The target was GlcNAc-PI de-N-acetylase from Bacillales, possibly a single domain of it: MLNAGNERILIIAPHSDDEVLGCGGLIERACGLGNQVKVVIAALGDTTFIHSGMKVTADIRKKELSDALSFLGCEDYEVMFEDKEGILDTIPQKQLVSKIDDILMNFKPSMVFIPYPSFHQDHKALFHACMASLRPQPHQNYKLIAMYEYPLIVWQYPRINNAGELFLDLSEKIEMKVKAMKMHVSQIRESQHLISPESIKKWAEKRGMENGCKYAEKYYILRAQLF

The starting binder was a 125-residue nanobody: EVQLVESGGGLVQPGGSLRLSCAASGVTLSTILVGWFRQAPGKGREFVATHIELARNERTNYADSVKGRFTISRDNAGNSVYLQMNSLRAEDTAVYYCLFKIRSSRYPTGYDNYWGQGTQVTVSS

This is the structural model for those sequences.
């Protein structure tokens, strides 16, 4: 699927770090095989941690994003909205859909990876806008439309029941994904947190067992086209 | 306009060696990745070797079937990329294509892929 080096892969993420959490292995593999990869971050803004009061500026987060993507072999990214993190659900769906439509028209992807929906308002709003933009139309050429996950999927409801399973074997590259996540320095969680660097590796190990390999990244197929 | 010309293909006996060259002209923007791909008769194109040239990530990747036998290299001064192929096998018979991924003038943070025309490698007794 990626070995010909001729795919155009679009990854749409609610926030910076979600692209590594869900697709860090995919980005590294696809870029290393000569495919074109574009990452879209829906919202990136200042963050204040409630208990510490520590503020992480959007500029710091954007540098962390750029560093992580460059490490994975990708320099093509854009941010849809600044200062809208946490409140994408307050943006009219038509406006979200319009921005996604423009990205699709300009990049012309062959494969699109969108977030699995969750109870987080930004993930939910973005998922619905992506689904609206990706509705079947005449003369579409998408080879694959899939959802990506990350360890917090264990705390998500509802499940999409009719999606197929897609795996990327990360057995030789799992440490690249972990290192890329650590480049989101301000987003590193304690070791017991579900999205800590340690937990990401454990989760990849669990998904590897489902696919008969040591480590895997998992996606859910919404639509795929055979040739 | 970017143009890529492969050379160095030919007929070789099993266990022999070949060195493929790909000369790039018209490159005015930075190169992100160079690589080699191949297509055997009746099969799809497949990855052979790539080298990522990003400042934060300089990394070489090889297909499992060629690891330890093939080496990708580059002459930055001459805008050329090479594939040294040793211990050649019948299954290495294919048309070999070079790839340059070059920063796009159309997108502020994008890049475009440029492919060569291909050079035939035949491994036969």
């Amino acid at each position: 699927m990626l070995n010909a080096g001729n795919e155009r892969i679009l990854i749409i993420a609610p926030h910076s770090d979600d692209e590594v959490l869900g697709c860090g292995g995919l980005i590294e593999r696809a870029c290393g095989l000569g495919n074109q990869v574009k990452v879209v971050i829906a919202a990136l803004g200042d963050t204040t941690f409630i208990h510490s009061g520590m503020k992480v500026t959007a500029d710091i987060r954007k540098k962390e994003l750029s560093d992580a993507l460059s490490f994975l072999g990708c320099e093509d990214y854009e941010v849809m909205f600044e200062d809208k993190e946490g409140i994408l659900d307050t943006i009219p769906q038509k406006q979200l859909v319009s921005k996604i439509d423009d990205i699709l028209m300009n990049f012309k992807p062959s494969m699109v990876f969108i977030p699995y929906p969750s109870f987080h308002q930004d993930h939910k709003a973005l998922f619905h806008a992506c689904m609206a933009s990706l509705r079947p139309q005449p003369h579409q050429n998408y080879k694959l439309i899939a959802m990506y996950e990350y360890p917090l999927i264990v705390w998500q409801y509802p499940r999409i029941n009719n999606a197929g399973e897609l795996f990327l074997d990360l057995s030789e590259k799992i440490e690249m994904k972990v290192k890329a996540m650590k480049m989101h320095v301000s987003q590193i969680r304690e070791s017991q947190h579900l999205i800590s660097p340690e937990s990401i590796k454990k989760w990849a190990e669990k998904r590897g067992m489902e696919n008969g390999c040591k480590y895997a990244e998992k996606y859910y197929i919404l639509r795929a086209q055979l040739f | 306009e970017v143009q890529l010309v492969e050379s160095g293909g030919g007929l070789v006996q099993p266990g022999g060696s070949l060195r493929l060259s790909c000369a790039a002209s018209g490159v005015t923007l930075s190169t992100i990745l160079v690589g080699w791909f191949r297509q055997a008769p009746g099969k799809g194109r497949e990855f052979v070797a790539t080298h990522i040239e990003l400042a934060r990530n300089e990394r070489t990747n090889y297909a499992d079937s060629v690891k330890g036998r093939f080496t990708i290299s580059r002459d930055n001064a001459g805008n050329s990329v090479y594939l040294q192929m040793n211990s050649l096998r019948a299954e290495d018979t294919a048309v070999y294509y070079c790839l340059f991924k070059i920063r796009s003038s159309r997108y502020p943070t994008g890049y475009d892929n440029y492919w060569g025309q291909g050079t035939q490698v035949t491994v036969s007794s």

The site took in target loop residues Asn3 to Gly5, the stretch from Glu28 to Lys38, and the helix, loop and strand running from Asp67 to Asp76, with Lys173 and Met176 alongside. Residues are numbered sequentially along each chain, not by an antibody scheme. All structures and outcomes here were computed, and no binding was measured.

## Round 1

The first replacements were Leu54 to Arg in CDR2 and Tyr107 to Lys in CDR3. Leu54 had rested against target Gly73 and Glu75, while Tyr107 had no stable contact.

Predicted affinity decreased, and the starting design remained the running best. Arg54 only grazed target Ser70 and Glu75, and Lys107 found no partner. Binder Lys101 and Asn113 also lost hydrogen bonds to the target backbone. Arginine may have fitted poorly despite the nearby acid, but the two replacements were not separated.

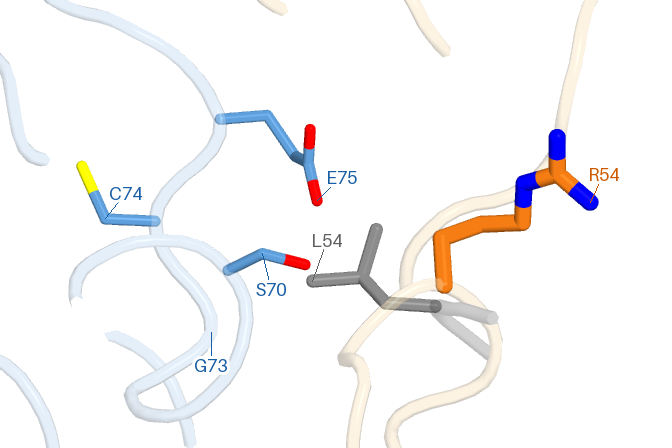
Leu54 to Arg near target Ser70, Gly73 and Glu75, with the old side chain gray, the new one orange and target residues blue. Here and below, any dashes link polar atoms that lie close in one sampled model; a bond that most other predictions lack is treated as absent in the text.

## Round 2

Ala55 to Pro changed a CDR2 residue that made no lasting contact with the target.

The variant scored above the starting design and became the running best. Pro55 only brushed target Ser70, so direct contact explained little. Proline restricts the backbone and may have steadied the loop in a suitable shape.

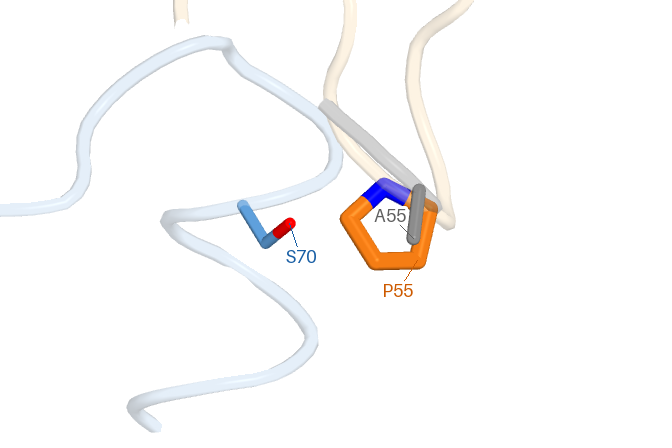
Ala55 to Pro beside target Ser70.

## Round 3

Arg59 to Glu in CDR2 was paired with Tyr111 to Arg in CDR3. Arg59 had formed a salt bridge with target Glu28, hydrogen-bonded to the Phe71 backbone and lain against Met176, close to Lys173. Tyr111 had touched target Gln36 and Glu75 and bonded to the Val37 backbone.

Predicted affinity decreased sharply, and both were dropped. No reliable binding arrangement emerged, so new contacts could not be read. Placing an acid opposite target Glu28 was a plausible cause, though losing the aromatic ring at 111 may also have mattered.

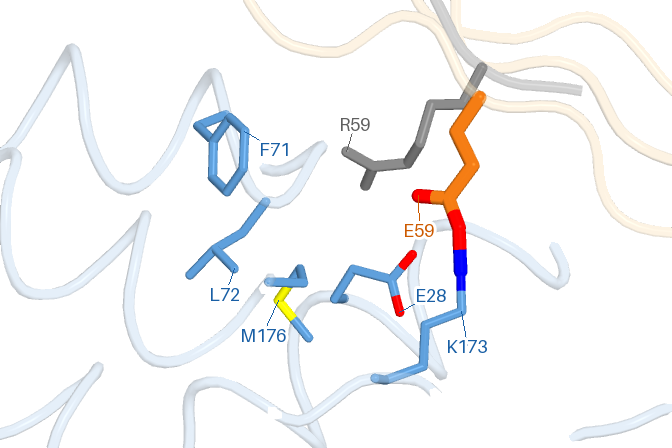
Arg59 to Glu with target Glu28, Phe71, Lys173 and Met176.

## Round 4

This round combined Leu54 to Tyr with Arg103 to Gln. Leu54 had been in contact with target Ser70, Gly73 and Glu75, and Arg103 in CDR3 had formed a salt bridge with that same glutamate.

The pair scored far below the running best and was discarded. The binder could not be placed on the target with confidence. Crowding by the tyrosine ring, loss of the salt bridge, or both could have been responsible.

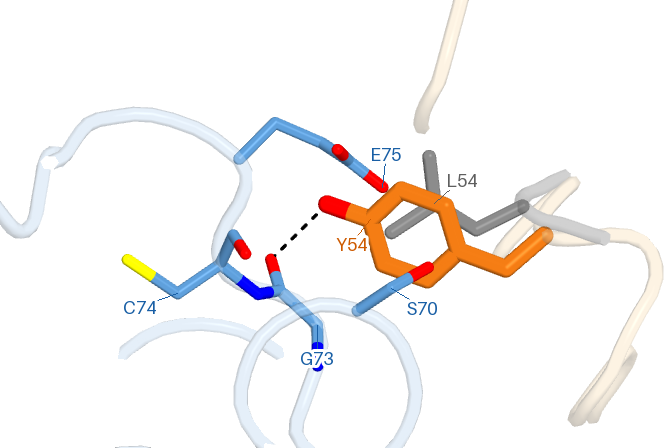
Leu54 to Tyr near target Ser70, Gly73 and Glu75.

## Round 5

Two CDR2 neighbours changed, Arg56 to Gln and Asn57 to Val. Arg56 had made a salt bridge with target Asp67 and touched Ser70 and Phe71, but sat near the positive Lys63. Asn57 had leaned on target Phe71 and hydrogen-bonded to its backbone.

Predicted affinity increased, and both were carried forward. Gln56 gave up the salt bridge but kept the packing, reached target Met183 and bonded through its own backbone to Ser70. Val57 stayed against Phe71 without the hydrogen bond, and binder Thr109 gained a bond to target Asp76. Relief of charge repulsion and a nonpolar neighbour for phenylalanine were both possible reasons.

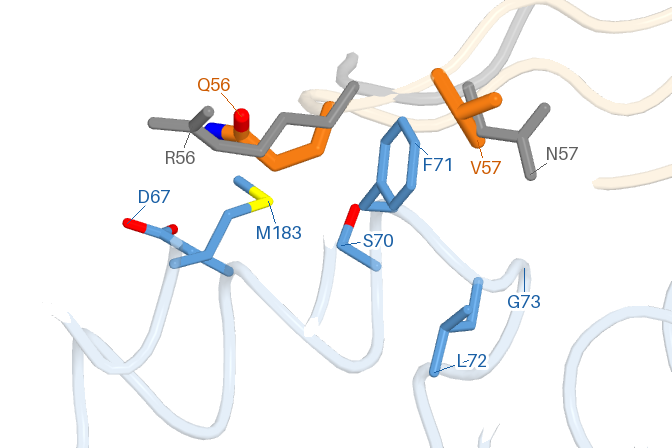
Arg56 to Gln and Asn57 to Val with target Asp67, Ser70, Phe71 and Met183.

## Round 6

Tyr111 to Trp enlarged an aromatic residue in CDR3. The tyrosine had lain against target Asp76, with its backbone hydrogen-bonded to Gln36.

This design scored below the running best, so tyrosine stayed. Trp111 kept the backbone bond but settled against target Glu75. Binder Thr109 lost its bond to target Asp76, although framework Asn61 gained one to target Lys173. The larger ring may have disturbed how CDR3 met the strand.

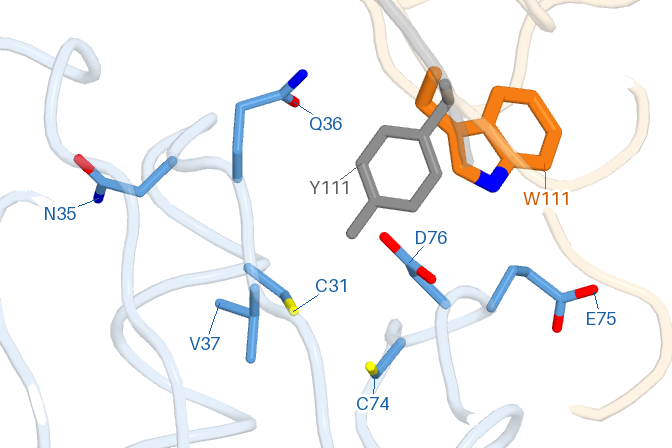
Tyr111 to Trp among target Gln36, Glu75 and Asp76.

## Round 7

Leu54 to Ala came with Lys101 to Gln in CDR3. Leu54 had touched target Ser70, Gly73 and Glu75. Lys101 had rested on target Gly34 and hydrogen-bonded to the backbone of Gly34 and Asn35.

With both in place, predicted affinity increased, giving a new running best. Ala54 kept only the Glu75 contact, while Gln101 preserved the backbone bonds. Binder Ile32 now touched target Glu75 and binder Asn61 bonded to target Lys173, but the Arg103 salt bridge disappeared. A neutral amide may have been cheaper to shield from water than a charged amine, and alanine may have eased the fit. This round alone could not divide the credit.

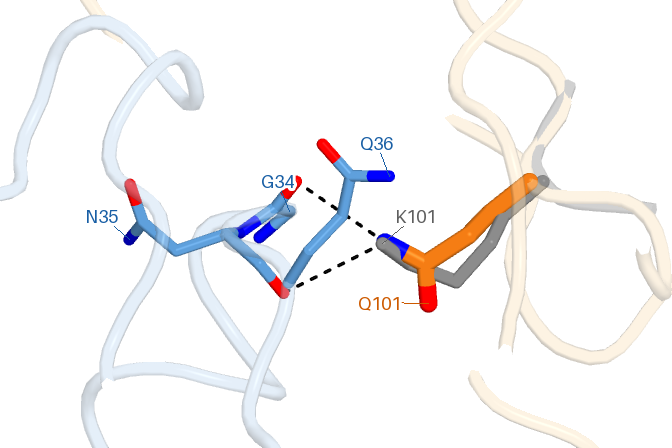
Lys101 to Gln beside target Gly34, Asn35 and Gln36.

## Round 8

Gln101 to Lys was combined with Arg106 to Glu, both in CDR3. Gln101 had bonded to the backbone of target Gly34 and Asn35, whereas Arg106 had no persistent partner on the target.

A large decrease in predicted affinity followed, and neither was kept. Lys101 made the same bonds and pressed against Gly34, and Glu106 stayed out of steady contact. The contacts did not explain the drop. The charge reversal might have altered the loop or acted at a distance on the acidic part of the site.

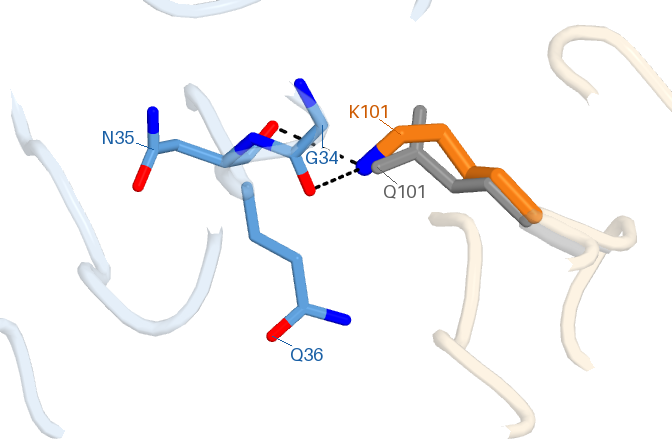
Gln101 to Lys with target Gly34, Asn35 and Gln36.

## Round 9

Asp112 to Glu lengthened a CDR3 acid that had only skimmed target Gln36.

Predicted affinity was essentially unchanged, and Asp112 was retained. Glu112 made the same faint contact, suggesting that extra length mattered little at this edge of the interface.

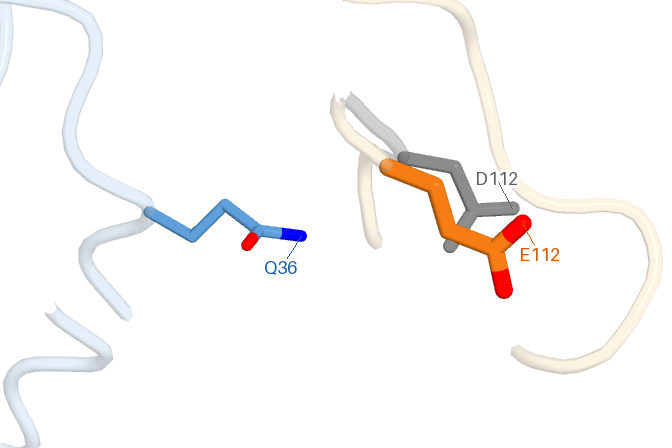
Asp112 to Glu near target Gln36.

## Round 10

The replacements were Ala54 to Ser and Gly110 to Ala. Ala54 had sat against target Glu75, and Gly110 in CDR3 had lightly touched target Asp76.

The design scored about level with the running best and was not adopted. Ser54 hydrogen-bonded to the backbone and side chain of target Ser70, while Ala110 remained marginal. Binder Leu99 gained contact with target Gly34, but binder Thr50 lost its packing against target Gly32, and Thr109 its bond to Asp76. Gains and losses may have cancelled.

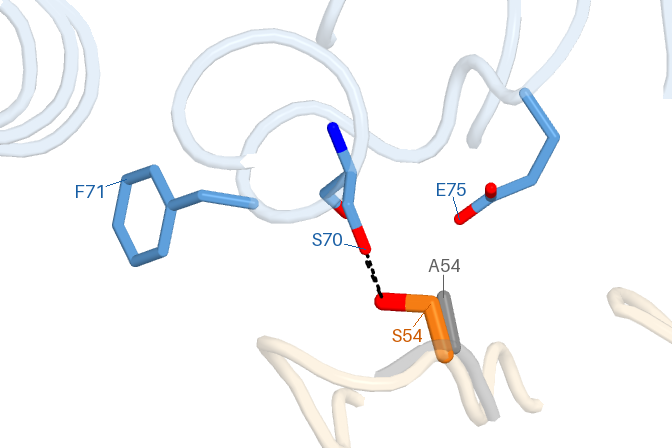
Ala54 to Ser with target Ser70, Phe71 and Glu75.

## Round 11

Ala54 to Ser was tried alone, adding a hydroxyl to the methyl that had touched target Glu75.

Predicted affinity held about steady, and alanine stayed. The bonds to target Ser70 and the binder's Leu99 contact reappeared, while binder Asn61 lost its bond to target Lys173. The new hydrogen bonds perhaps only repaid the cost of taking the hydroxyl out of water.

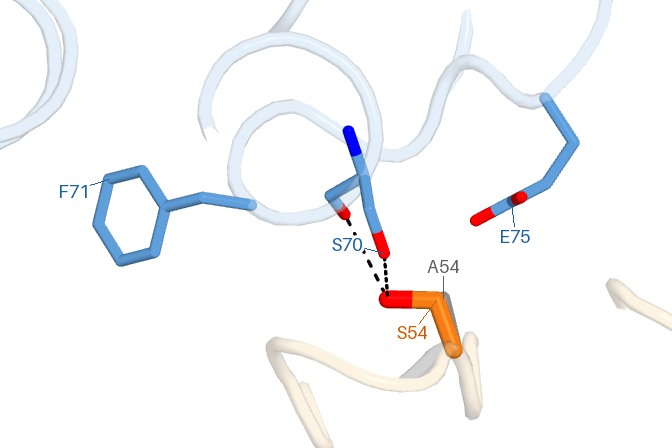
Ala54 to Ser beside target Ser70, Phe71 and Glu75.

## Round 12

Ala54 to Ser and Asp112 to Glu were made together. The old residues had contacted target Glu75 and, faintly, Gln36, respectively.

The combination scored about the same as the running best, which stood. Ser54 again bonded to target Ser70, Glu112 hardly reached Gln36, and the shifts at binder Leu99 and Asn61 recurred. Two individually neutral replacements showed no sign of cooperating.

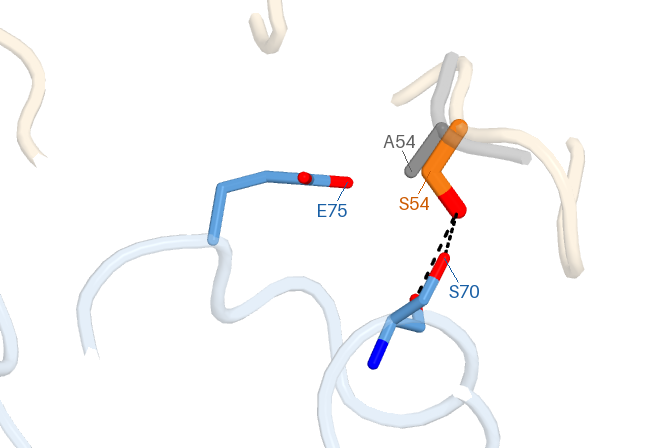
Ala54 to Ser near target Ser70 and Glu75.

## Round 13

Gln101 to Lys was made by itself, replacing the amide that had bonded to the backbone of target Gly34 and Asn35.

Predicted affinity decreased, so glutamine remained. Lysine kept those bonds and added packing against Gly34, which pointed to its charge or length as the likely cost. This supported a contribution from Gln101 in round 7. It also suggested that Arg106 to Glu had deepened the loss in round 8.

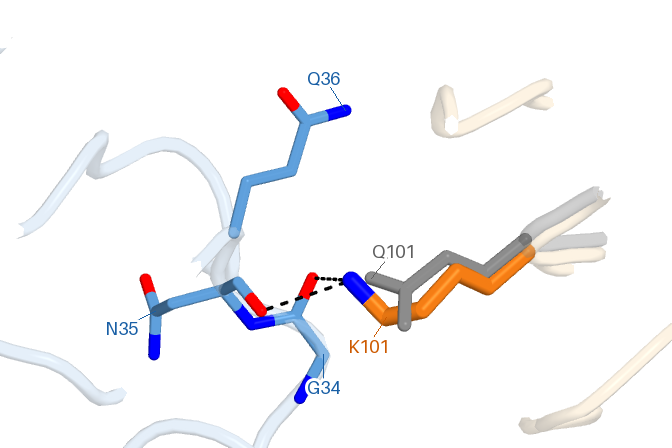
Gln101 to Lys next to target Gly34, Asn35 and Gln36.

## Round 14

Ile32 to Tyr in CDR1 accompanied Gly110 to Ser. Ile32 had rested on target Glu75, and Gly110 had grazed target Asp76.

The variant scored below the running best and was set aside. Tyr32 touched target Gly73 and Glu75 and bonded to the Gly73 backbone, and Ser110 bonded to Asp76. In CDR2, however, Ile52 lost contact with target Gly73, and Gln56 lost its Ser70 bond and Phe71 packing. The tyrosine may have displaced CDR2, though its effect was not isolated.

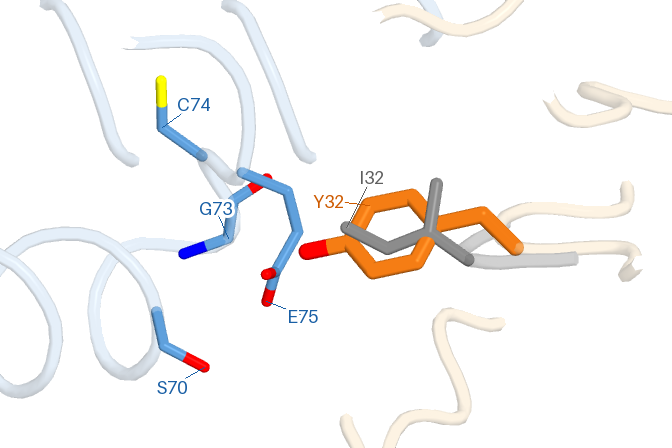
Ile32 to Tyr with target Ser70, Gly73 and Glu75.

## Round 15

Gly110 to Asp and Tyr111 to Phe changed adjacent CDR3 residues. Gly110 had just reached target Asp76, while Tyr111 had lain against target Glu75 and bonded through its backbone to Gln36.

Predicted affinity decreased, and neither was carried forward. Phe111 kept the tyrosine's contacts. Asp110 formed a salt bridge with target Lys38 but sat near the negative Asp76, which lost its bond to binder Thr109. Repulsion may have outweighed the new bridge, although the missing tyrosine hydroxyl could also have contributed.

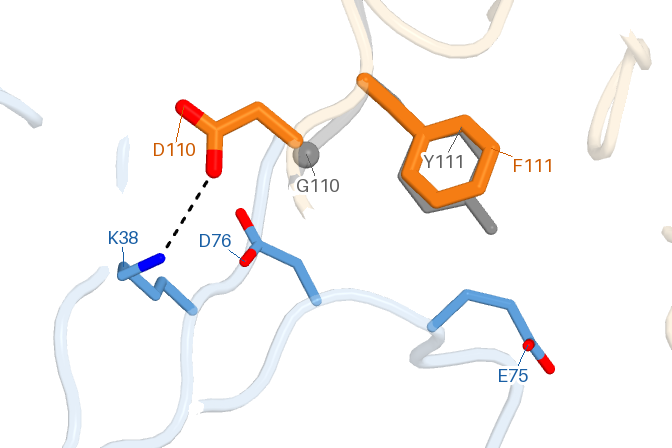
Gly110 to Asp and Tyr111 to Phe with target Lys38, Glu75 and Asp76.

## Final design

The overall best came from round 7: EVQLVESGGGLVQPGGSLRLSCAASGVTLSTILVGWFRQAPGKGREFVATHIEAPQVERTNYADSVKGRFTISRDNAGNSVYLQMNSLRAEDTAVYYCLFQIRSSRYPTGYDNYWGQGTQVTVSS

It carried Leu54 to Ala, Ala55 to Pro, Arg56 to Gln, Asn57 to Val and Lys101 to Gln. It scored far above the start, with a confidently predicted interface.

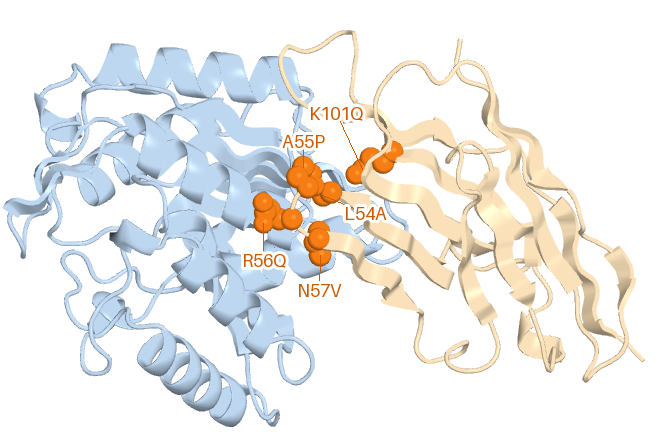
The final complex, with the target pale blue, the binder pale orange and side chains that differ from the start as orange spheres.

## What the predictions favored

In CDR2, the predictions favored a small residue at 54 (alanine or serine), proline at 55, and neutral Gln56 with nonpolar Val57 against the target helix bearing Ser70 and Phe71. Arg59 supplied a positive partner for target Glu28. In CDR3, they favored a neutral hydrogen-bond donor at 101 for the target's Gly34 and Asn35 backbone, and tyrosine at 111, with Thr109 and Asn113 adding polar contacts. Framework Phe37, Arg45 and Phe47 held the target's N-terminal loop but were never varied.

Designs fared worse with bulky residues at binder positions 32 or 54, tryptophan at 111, lysine at 101, or acids at 59, 106 or 110. Of these, only Trp111 and Lys101 were tested alone. Extra hydrogen bonds or salt bridges did not by themselves raise predicted affinity, and often came with lost contacts elsewhere.